Substitutions in a minibinder against ribonuclease HI

The target was ribonuclease HI from the Terrabacteria group.

Target sequence: MIEVYTDGASAGNPGPSGAGIFIKNNGEVERYSIPLGMMENHEAEYHALIKALEICIEKKYRTVSFRTDSQLINRAVEKEFVKNKRYSPLLDKALELTRQLDLFFIKWIPSSENKSADDLARRAIRMNEGKNHEKNNHI

Starting binder sequence: NEELREELAEALALAARDEAGDPEKEERYLSIFRKAVENFDLKGSLKALFKNIKRVFRRDGLDEGLERVEEVEAEGPENAIERAIEAMEEFRRQ

The two are predicted to dock like this:
Amino acid sequence: MIEVYTDGASAGNPGPSGAGIFIKNNGEVERYSIPLGMMENHEAEYHALIKALEICIEKKYRTVSFRTDSQLINRAVEKEFVKNKRYSPLLDKALELTRQLDLFFIKWIPSSENKSADDLARRAIRMNEGKNHEKNNHI
Amino acid sequence: NEELREELAEALALAARDEAGDPEKEERYLSIFRKAVENFDLKGSLKALFKNIKRVFRRDGLDEGLERVEEVEAEGPENAIERAIEAMEEFRRQ
């Protein structure tokens, strides 16, 4: 099972935002820092989830277990419902992407266990004047 | 319960192979369902396990097996793994 850690971060609300994605694949690790532009922090969490799912699909990682430190994201994805309709399009996109996988699990974890993704997301905030969502072997 | 999880993975894989009508898919289904039950540990959610089982059947258009899994799930969590094994074995006998 491929383990995928996601975090969305913003410097302000709204503010420059970034996605951090850390993938464990059979002893190998992959790191992505993806600038998201200006948005709210909760939007950044959804976009980090979506970007990670898109990477999994592109890489043909079909059996995945996601980790998030956002209880709101975890609940929304598990229930396939979000009360605040502002986020419905983002949740719908995420769910659509999960249906392209063979197995998809999601689990909430405390922020202390998500530091790699958090560091990558904060790094991505600093990248907003340039694009760089490739694997970062120099982090 | 390791033996029970493996029995579930085998029962699901054989049922999916039989409904798909493709003997060459047995190894693929077995690999997928073994991964699903391995992710279901002592602290794993039975709801998450069944959601993923249904995902495999649904994605491949295996509507009859999907209905049987949904019936097991709808009866509640008690002995759900054993009932799923039995339901898949009964499905294959028909």

All structures and binding effects described here, however plausible, were computed rather than measured.

The first design placed N52M in the binder's third helix. N52 had rested against target L103 and F105 and hydrogen-bonded to the backbone of target F104. Predicted binding was greatly reduced relative to the start, which remained the incumbent. No reliable bound arrangement emerged. Methionine lacks asparagine's amide, so losing the backbone bond was a likely cause.

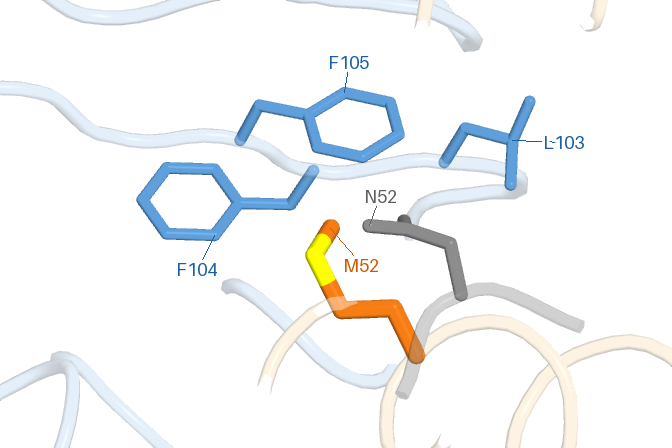
N52M beside target L103, F104 and F105, with the old side chain in gray, the new one in orange and target residues in blue. These views use one predicted model apiece and draw its polar contacts as dashes; a bond that most other predictions lack is treated as absent in the text.

I32V shortened a second-helix side chain that lay against target D102 and L103. Computed binding was essentially unchanged, and the incumbent stayed. Valine still reached L103 but not D102, and binder R28 lost its salt bridge to D102. Neither lost contact seemed to matter much here.

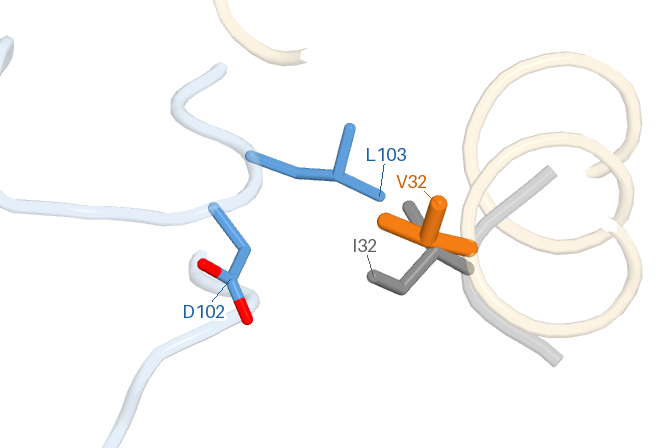
I32V with target D102 and L103.

R59F, in the third helix, replaced an arginine that formed a salt bridge with target D102 and a hydrogen bond to the backbone of target L101, while sitting near the like-charged target R62. The design came out far behind in the prediction. It could not be placed on the target with confidence. The arginine's polar contacts probably outweighed any repulsion from R62.

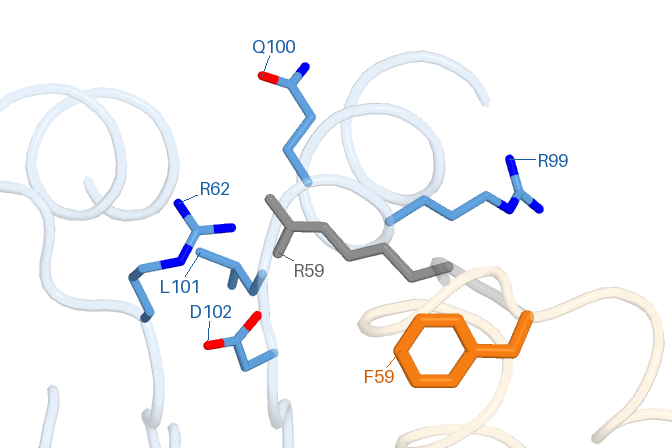
R59F overlaid on the incumbent's pose, with target R62, L101 and D102.

N52L again exchanged the asparagine that touched target L103 and F105 and bonded to the F104 backbone. The calculation strongly disfavored it and gave no dependable complex. Leucine is close to asparagine in size, so this result, together with N52M, pointed to a need for hydrogen bonding that hydrophobic bulk could not meet.

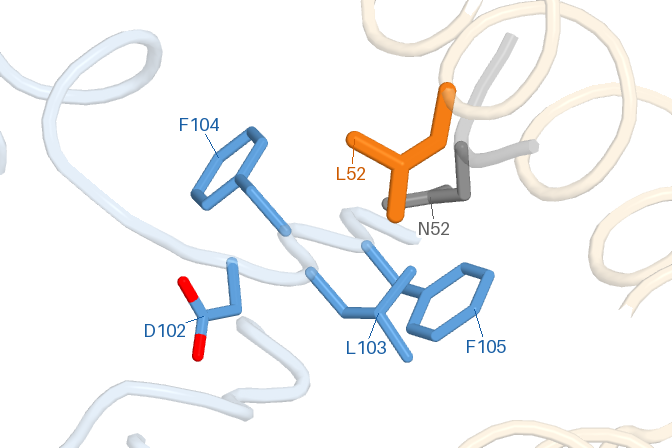
N52L with target D102, L103, F104 and F105.

N52M/R55Y changed two third-helix residues that bonded to the target backbone, N52 at F104 and R55 at T98. Computed binding went down sharply, and the binder's position was left uncertain. Since N52M had done the same alone, the tyrosine's own effect could not be judged.

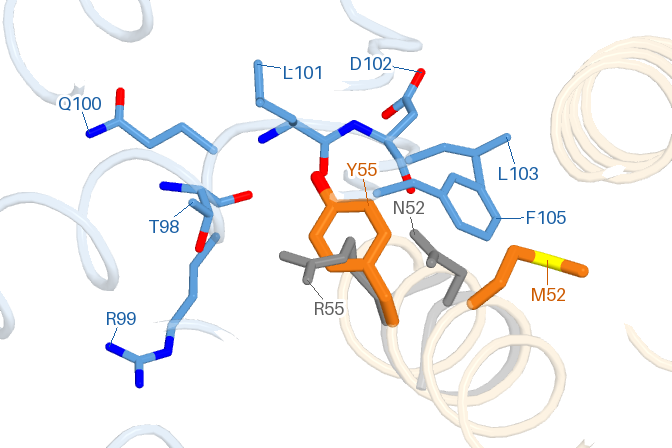
N52M/R55Y overlaid on the incumbent's pose, with target T98, D102, L103 and F105.

K51Y replaced a third-helix lysine that hydrogen-bonded to the backbone of target E78 and paired with the charge of target E80. The substitution was expected to hurt badly. No trustworthy binding geometry was found. A rigid, neutral ring was presumably a poor substitute for a flexible cation at this acidic patch.

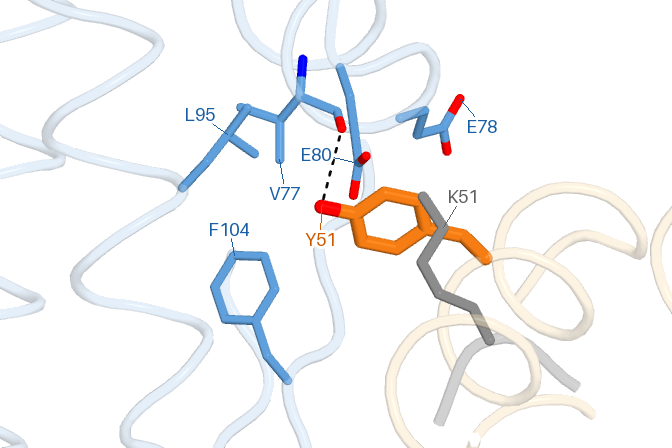
K51Y with target V77, E78, E80 and F104.

K51H put a smaller ring in place of the same lysine, the partner of target E78 and E80. Predicted binding was reduced, and the start remained the incumbent. Histidine hydrogen-bonded to E80 but made neither the salt bridge nor the backbone bond, and binder R28 lost its pairing with target D102. Keeping a polar link to the patch may explain why histidine cost less than tyrosine.

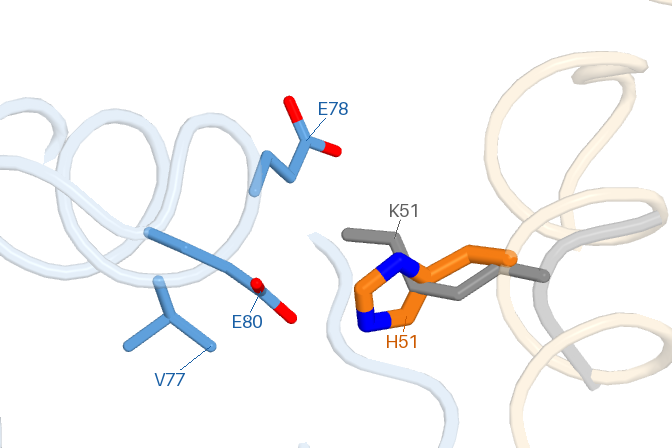
K51H with target V77, E78 and E80.

L42R/K43I altered two neighbors in the second helix, neither of which had a persistent contact with the target. This design came out ahead in the prediction and became the incumbent. I43 settled against target F105, while R42 only grazed target M1 and K107. Added hydrophobic cover for the F105 ring was a plausible reason, although the two substitutions were not tested separately.

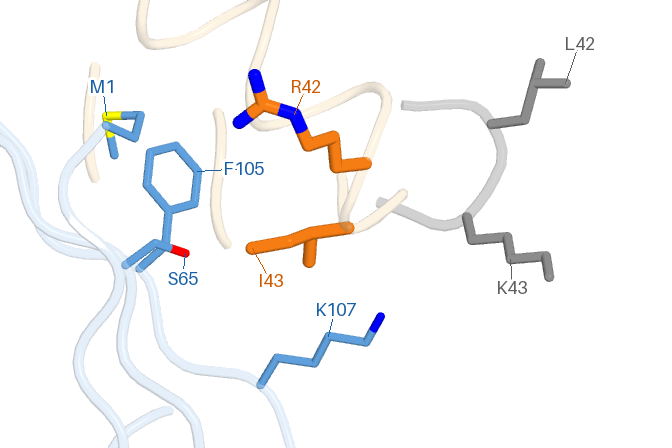
L42R/K43I with target M1, F105 and K107, the earlier binder overlaid on the new pose.

N39L/R55F was built on that incumbent. N39, in the second helix, had touched target M1 and F105, and R55 had bonded to the backbone of target T98. Computed binding fell steeply, and the pair was dropped. L39 kept the same neighbors, while F55 lay against target T98, L103 and F104 without the hydrogen bond. Binder I32 shifted from target L103 to D102. Binder K51 traded its bonds to target E80 and the E78 backbone for an E78 salt bridge and contact with F105. Disrupted polar anchoring may have been responsible, but neither substitution could be singled out.

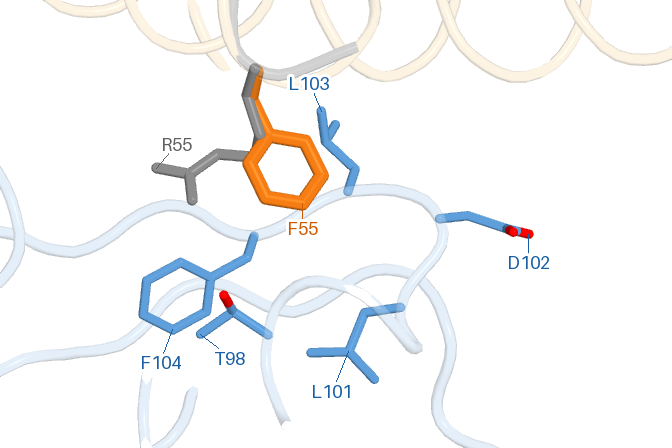
R55F with target T98, L103 and F104, the earlier binder overlaid on the new pose.

K35S/K51R changed a lysine in each contacting helix. K35 had leaned on target T63, and in this incumbent K51 bonded to the backbones of target V77 and E78 and paired with E80. The calculation put the design far behind. S35 only brushed target M1 and L103. R51 formed a salt bridge with E78 in place of the lysine's contacts, and binder R55 gained a hydrogen bond to target T98. Either the lost T63 packing or the lost lysine bonds could have accounted for the drop.

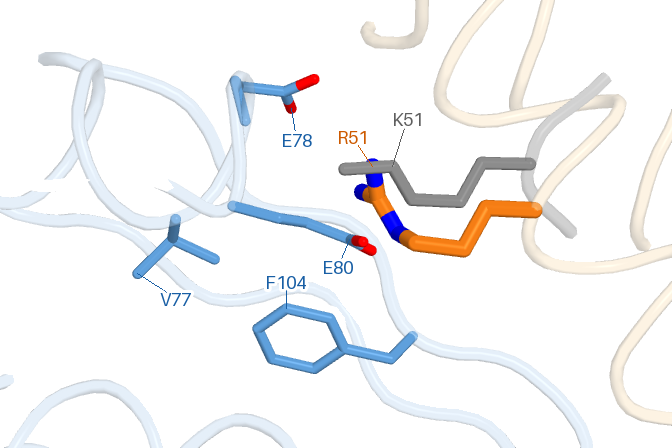
K51R with target V77, E78, E80 and F104.

I32R introduced a long, charged side chain where isoleucine sat against target L103. Predicted binding was greatly reduced, with no well-defined complex. Given that valine had been tolerated, the position appeared to need a compact hydrophobic residue, despite the acidic target D102 nearby.

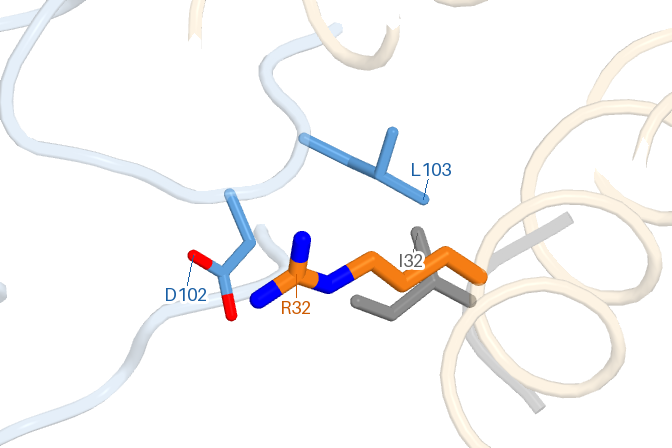
I32R with target D102 and L103.

F40A removed a second-helix aromatic ring that made no lasting contact with the target. Computed binding went up, and A40 joined R42 and I43 in the incumbent. The alanine packed against target F105. Its small size may have let the helix sit more snugly on that ring.

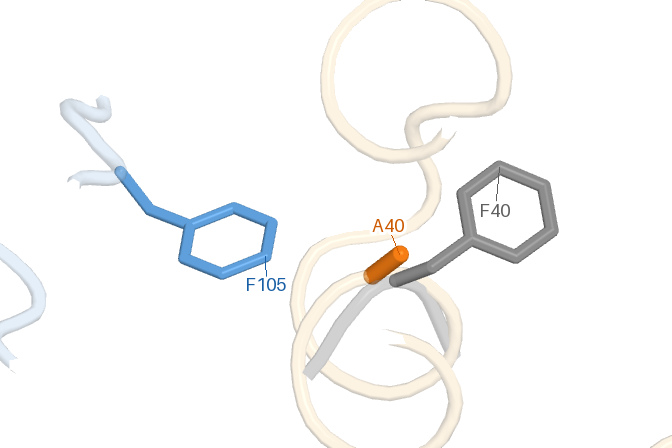
F40A with target F105.

K35Y/A48M replaced the lysine touching target T63 and a third-helix alanine touching target F105. The pair was strongly disfavored by the calculation. Y35 contacted target M1, T63 and L103, and M48 reached target E78 as well as F105. These broader contacts did not explain the loss, though crowding by either larger residue was possible.

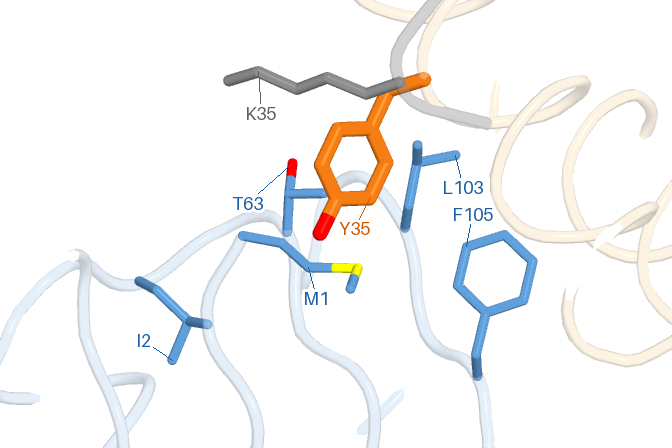
K35Y with target M1, T63, L103 and F105.

L49V shortened a third-helix residue that only skimmed target F105. Predicted binding dropped by a large margin. Valine touched F105 just as lightly, but in the binder's second helix N39 lost a hydrogen bond to target S65, A40 left target F105, and I43 left target K107. L49 may therefore have acted indirectly, holding the neighboring helix in position.

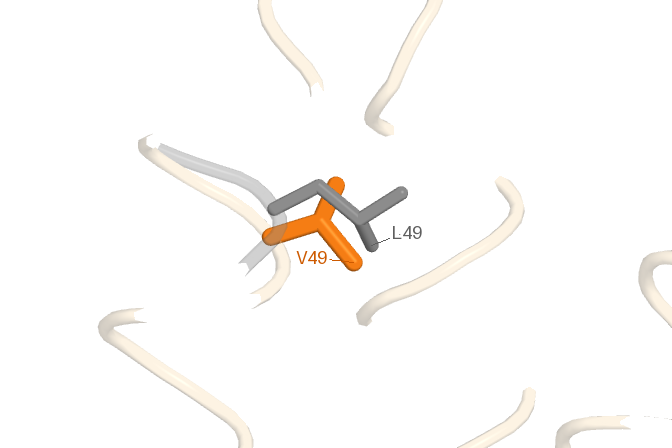
L49V, with no target residue close enough to be drawn.

N39E added a negative charge where asparagine touched target M1 and F105 and hydrogen-bonded to target S65. Predicted binding was improved, making this design the incumbent. Glutamate kept those contacts, packed against S65 and formed a salt bridge with target R67. Binder R55 also gained contact with target D102. The longer, acidic side chain probably helped by reaching a basic partner without giving up the existing fit.

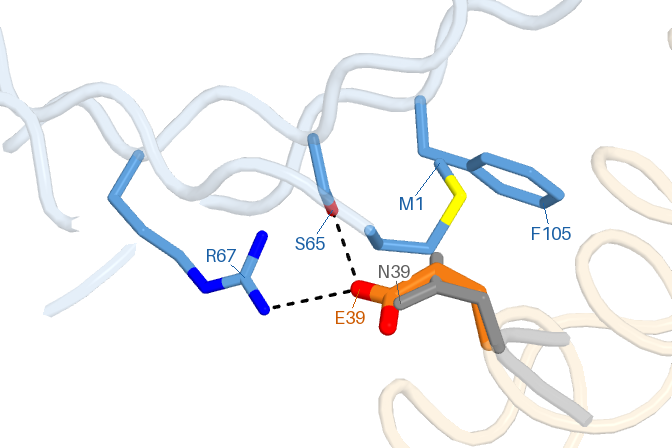
N39E with target M1, S65, R67 and F105.

E39Y then replaced that glutamate, with its packing on target M1, S65 and F105, its bond to S65 and its salt bridge to R67. Computed binding went far down, so E39 was retained. Tyrosine kept the packing and hydrogen-bonded to S65 and R67, but offered no charge. Binder R42 lost a salt bridge to target E3 and moved away from R67, and binder I43 left target K107. New contacts, including binder R28 with target D102, did not compensate. The glutamate's charge likely helped organize this arginine-rich region.

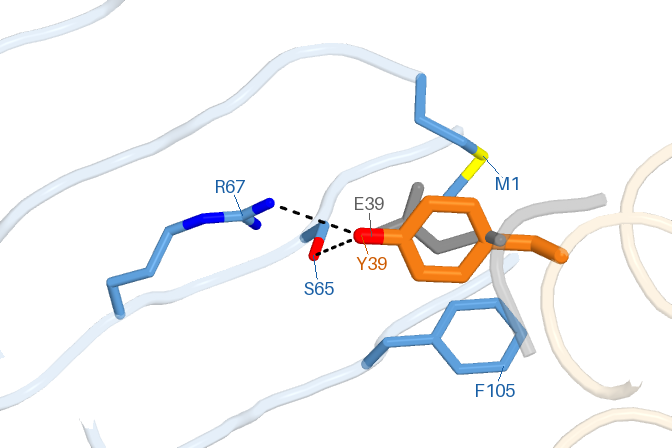
E39Y with target M1, S65, R67 and F105.

R42L/I43K restored two starting residues. In the incumbent, R42 paired with target E3 while lying near target R67, and I43 rested on target F105 and K107. The design came out behind in the prediction and was not kept. L42 had no stable contact. K43 formed a salt bridge with target E78 and bonded to the backbone of target I106, and binder R55 gained contact with target L103. These apparently did not make up for the lost packing and E3 pairing, in agreement with the earlier L42R/K43I result.

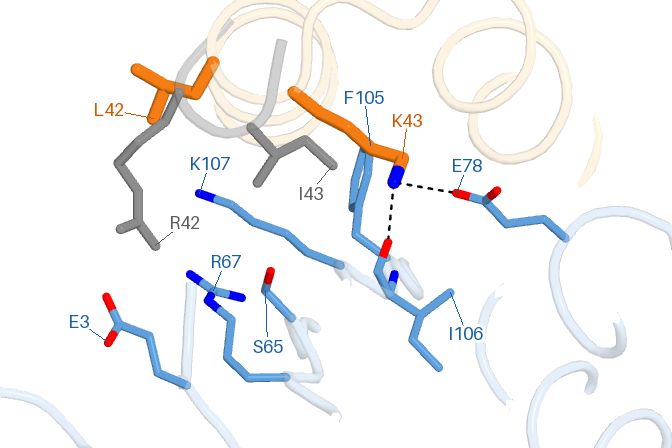
R42L/I43K with target E3, R67, E78, F105, I106 and K107.

N52S/R55W changed the asparagine that bonded to the target F104 backbone between L103 and F105, and the arginine that bonded to the target T98 backbone and touched D102. Predicted binding was reduced. S52 made only slight contact with L103 and F105, while W55 spread over target T98, D102, L103 and F104. Binder I32 and E39 lost packing, although binder R28 paired with D102 and K51 gained packing on target E78. The tryptophan's broad surface may have partly offset the missing backbone bonds, but the effects were not separable.

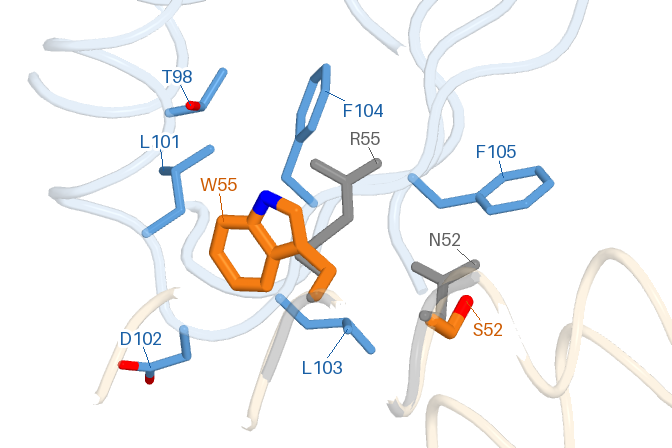
N52S/R55W with target T98, D102, L103, F104 and F105, the earlier binder overlaid on the new pose.

L30V/E39F combined two second-helix substitutions. L30 had no regular target contact, whereas E39 engaged target M1, S65, R67 and F105. The pair was expected to hurt severely. V30 stayed out of contact, and F39 kept the packing but lost the hydrogen bond and salt bridge. As with E39Y, binder R42 parted from target E3 and binder I43 from target K107. That resemblance implicated position 39, though a contribution from L30V could not be excluded.

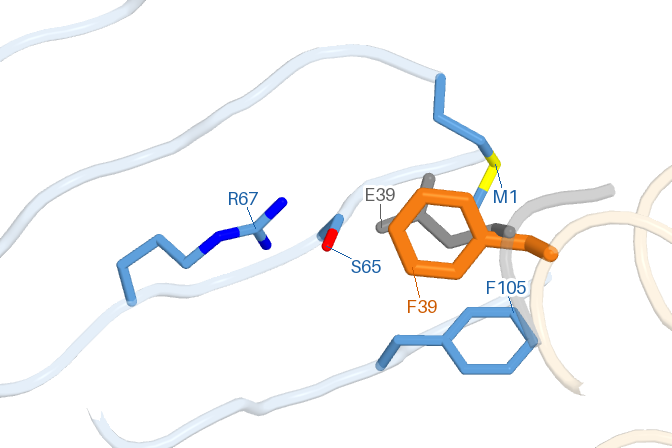
E39F with target M1, S65, R67 and F105.

The best design overall carried N39E/F40A/L42R/K43I. Its predicted binding was greatly improved over the start, and its interface was modelled with confidence.

Final binder sequence: NEELREELAEALALAARDEAGDPEKEERYLSIFRKAVEEADRIGSLKALFKNIKRVFRRDGLDEGLERVEEVEAEGPENAIERAIEAMEEFRRQ

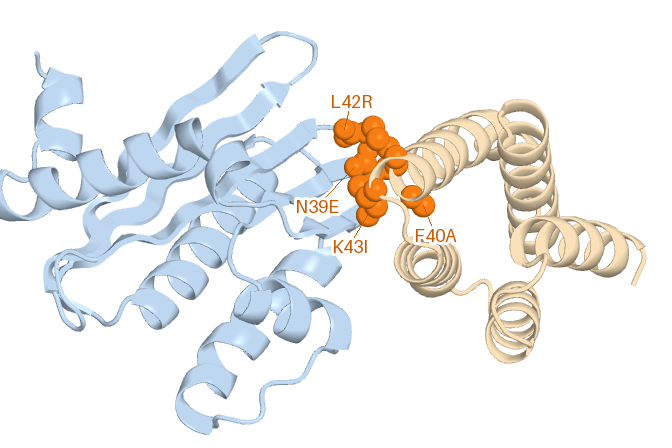
The final complex, with the target in pale blue, the binder in pale orange and the side chains of N39E/F40A/L42R/K43I as orange spheres.

For this target, the predictions favored two helices laying compact hydrophobic side chains over the strand residues L103 and F105. On the binder, that meant isoleucine or valine at 32 and alanine at 36 against target L103, and A40, I43 and A48 around target F105. Binder L49 seemed to support this arrangement, and binder K35 rested on target M1 and T63.

Around that patch, the predictions favored specific polar partners. In the binder's third helix, K51 engaged target E80 and the E78 backbone, N52 the target F104 backbone, R55 the target T98 backbone, and R59 target D102 and the Q100 and L101 backbones. In the second helix, an acidic E39 met target S65 and R67, with a basic R42 facing target E3. The calculation disfavored replacing these polar residues with aromatic or aliphatic ones, putting arginine at binder position 32, keeping a bulky ring at 40, and shortening 49 to valine. Extra packing was generally not expected to repay a lost backbone hydrogen bond or salt bridge at these positions.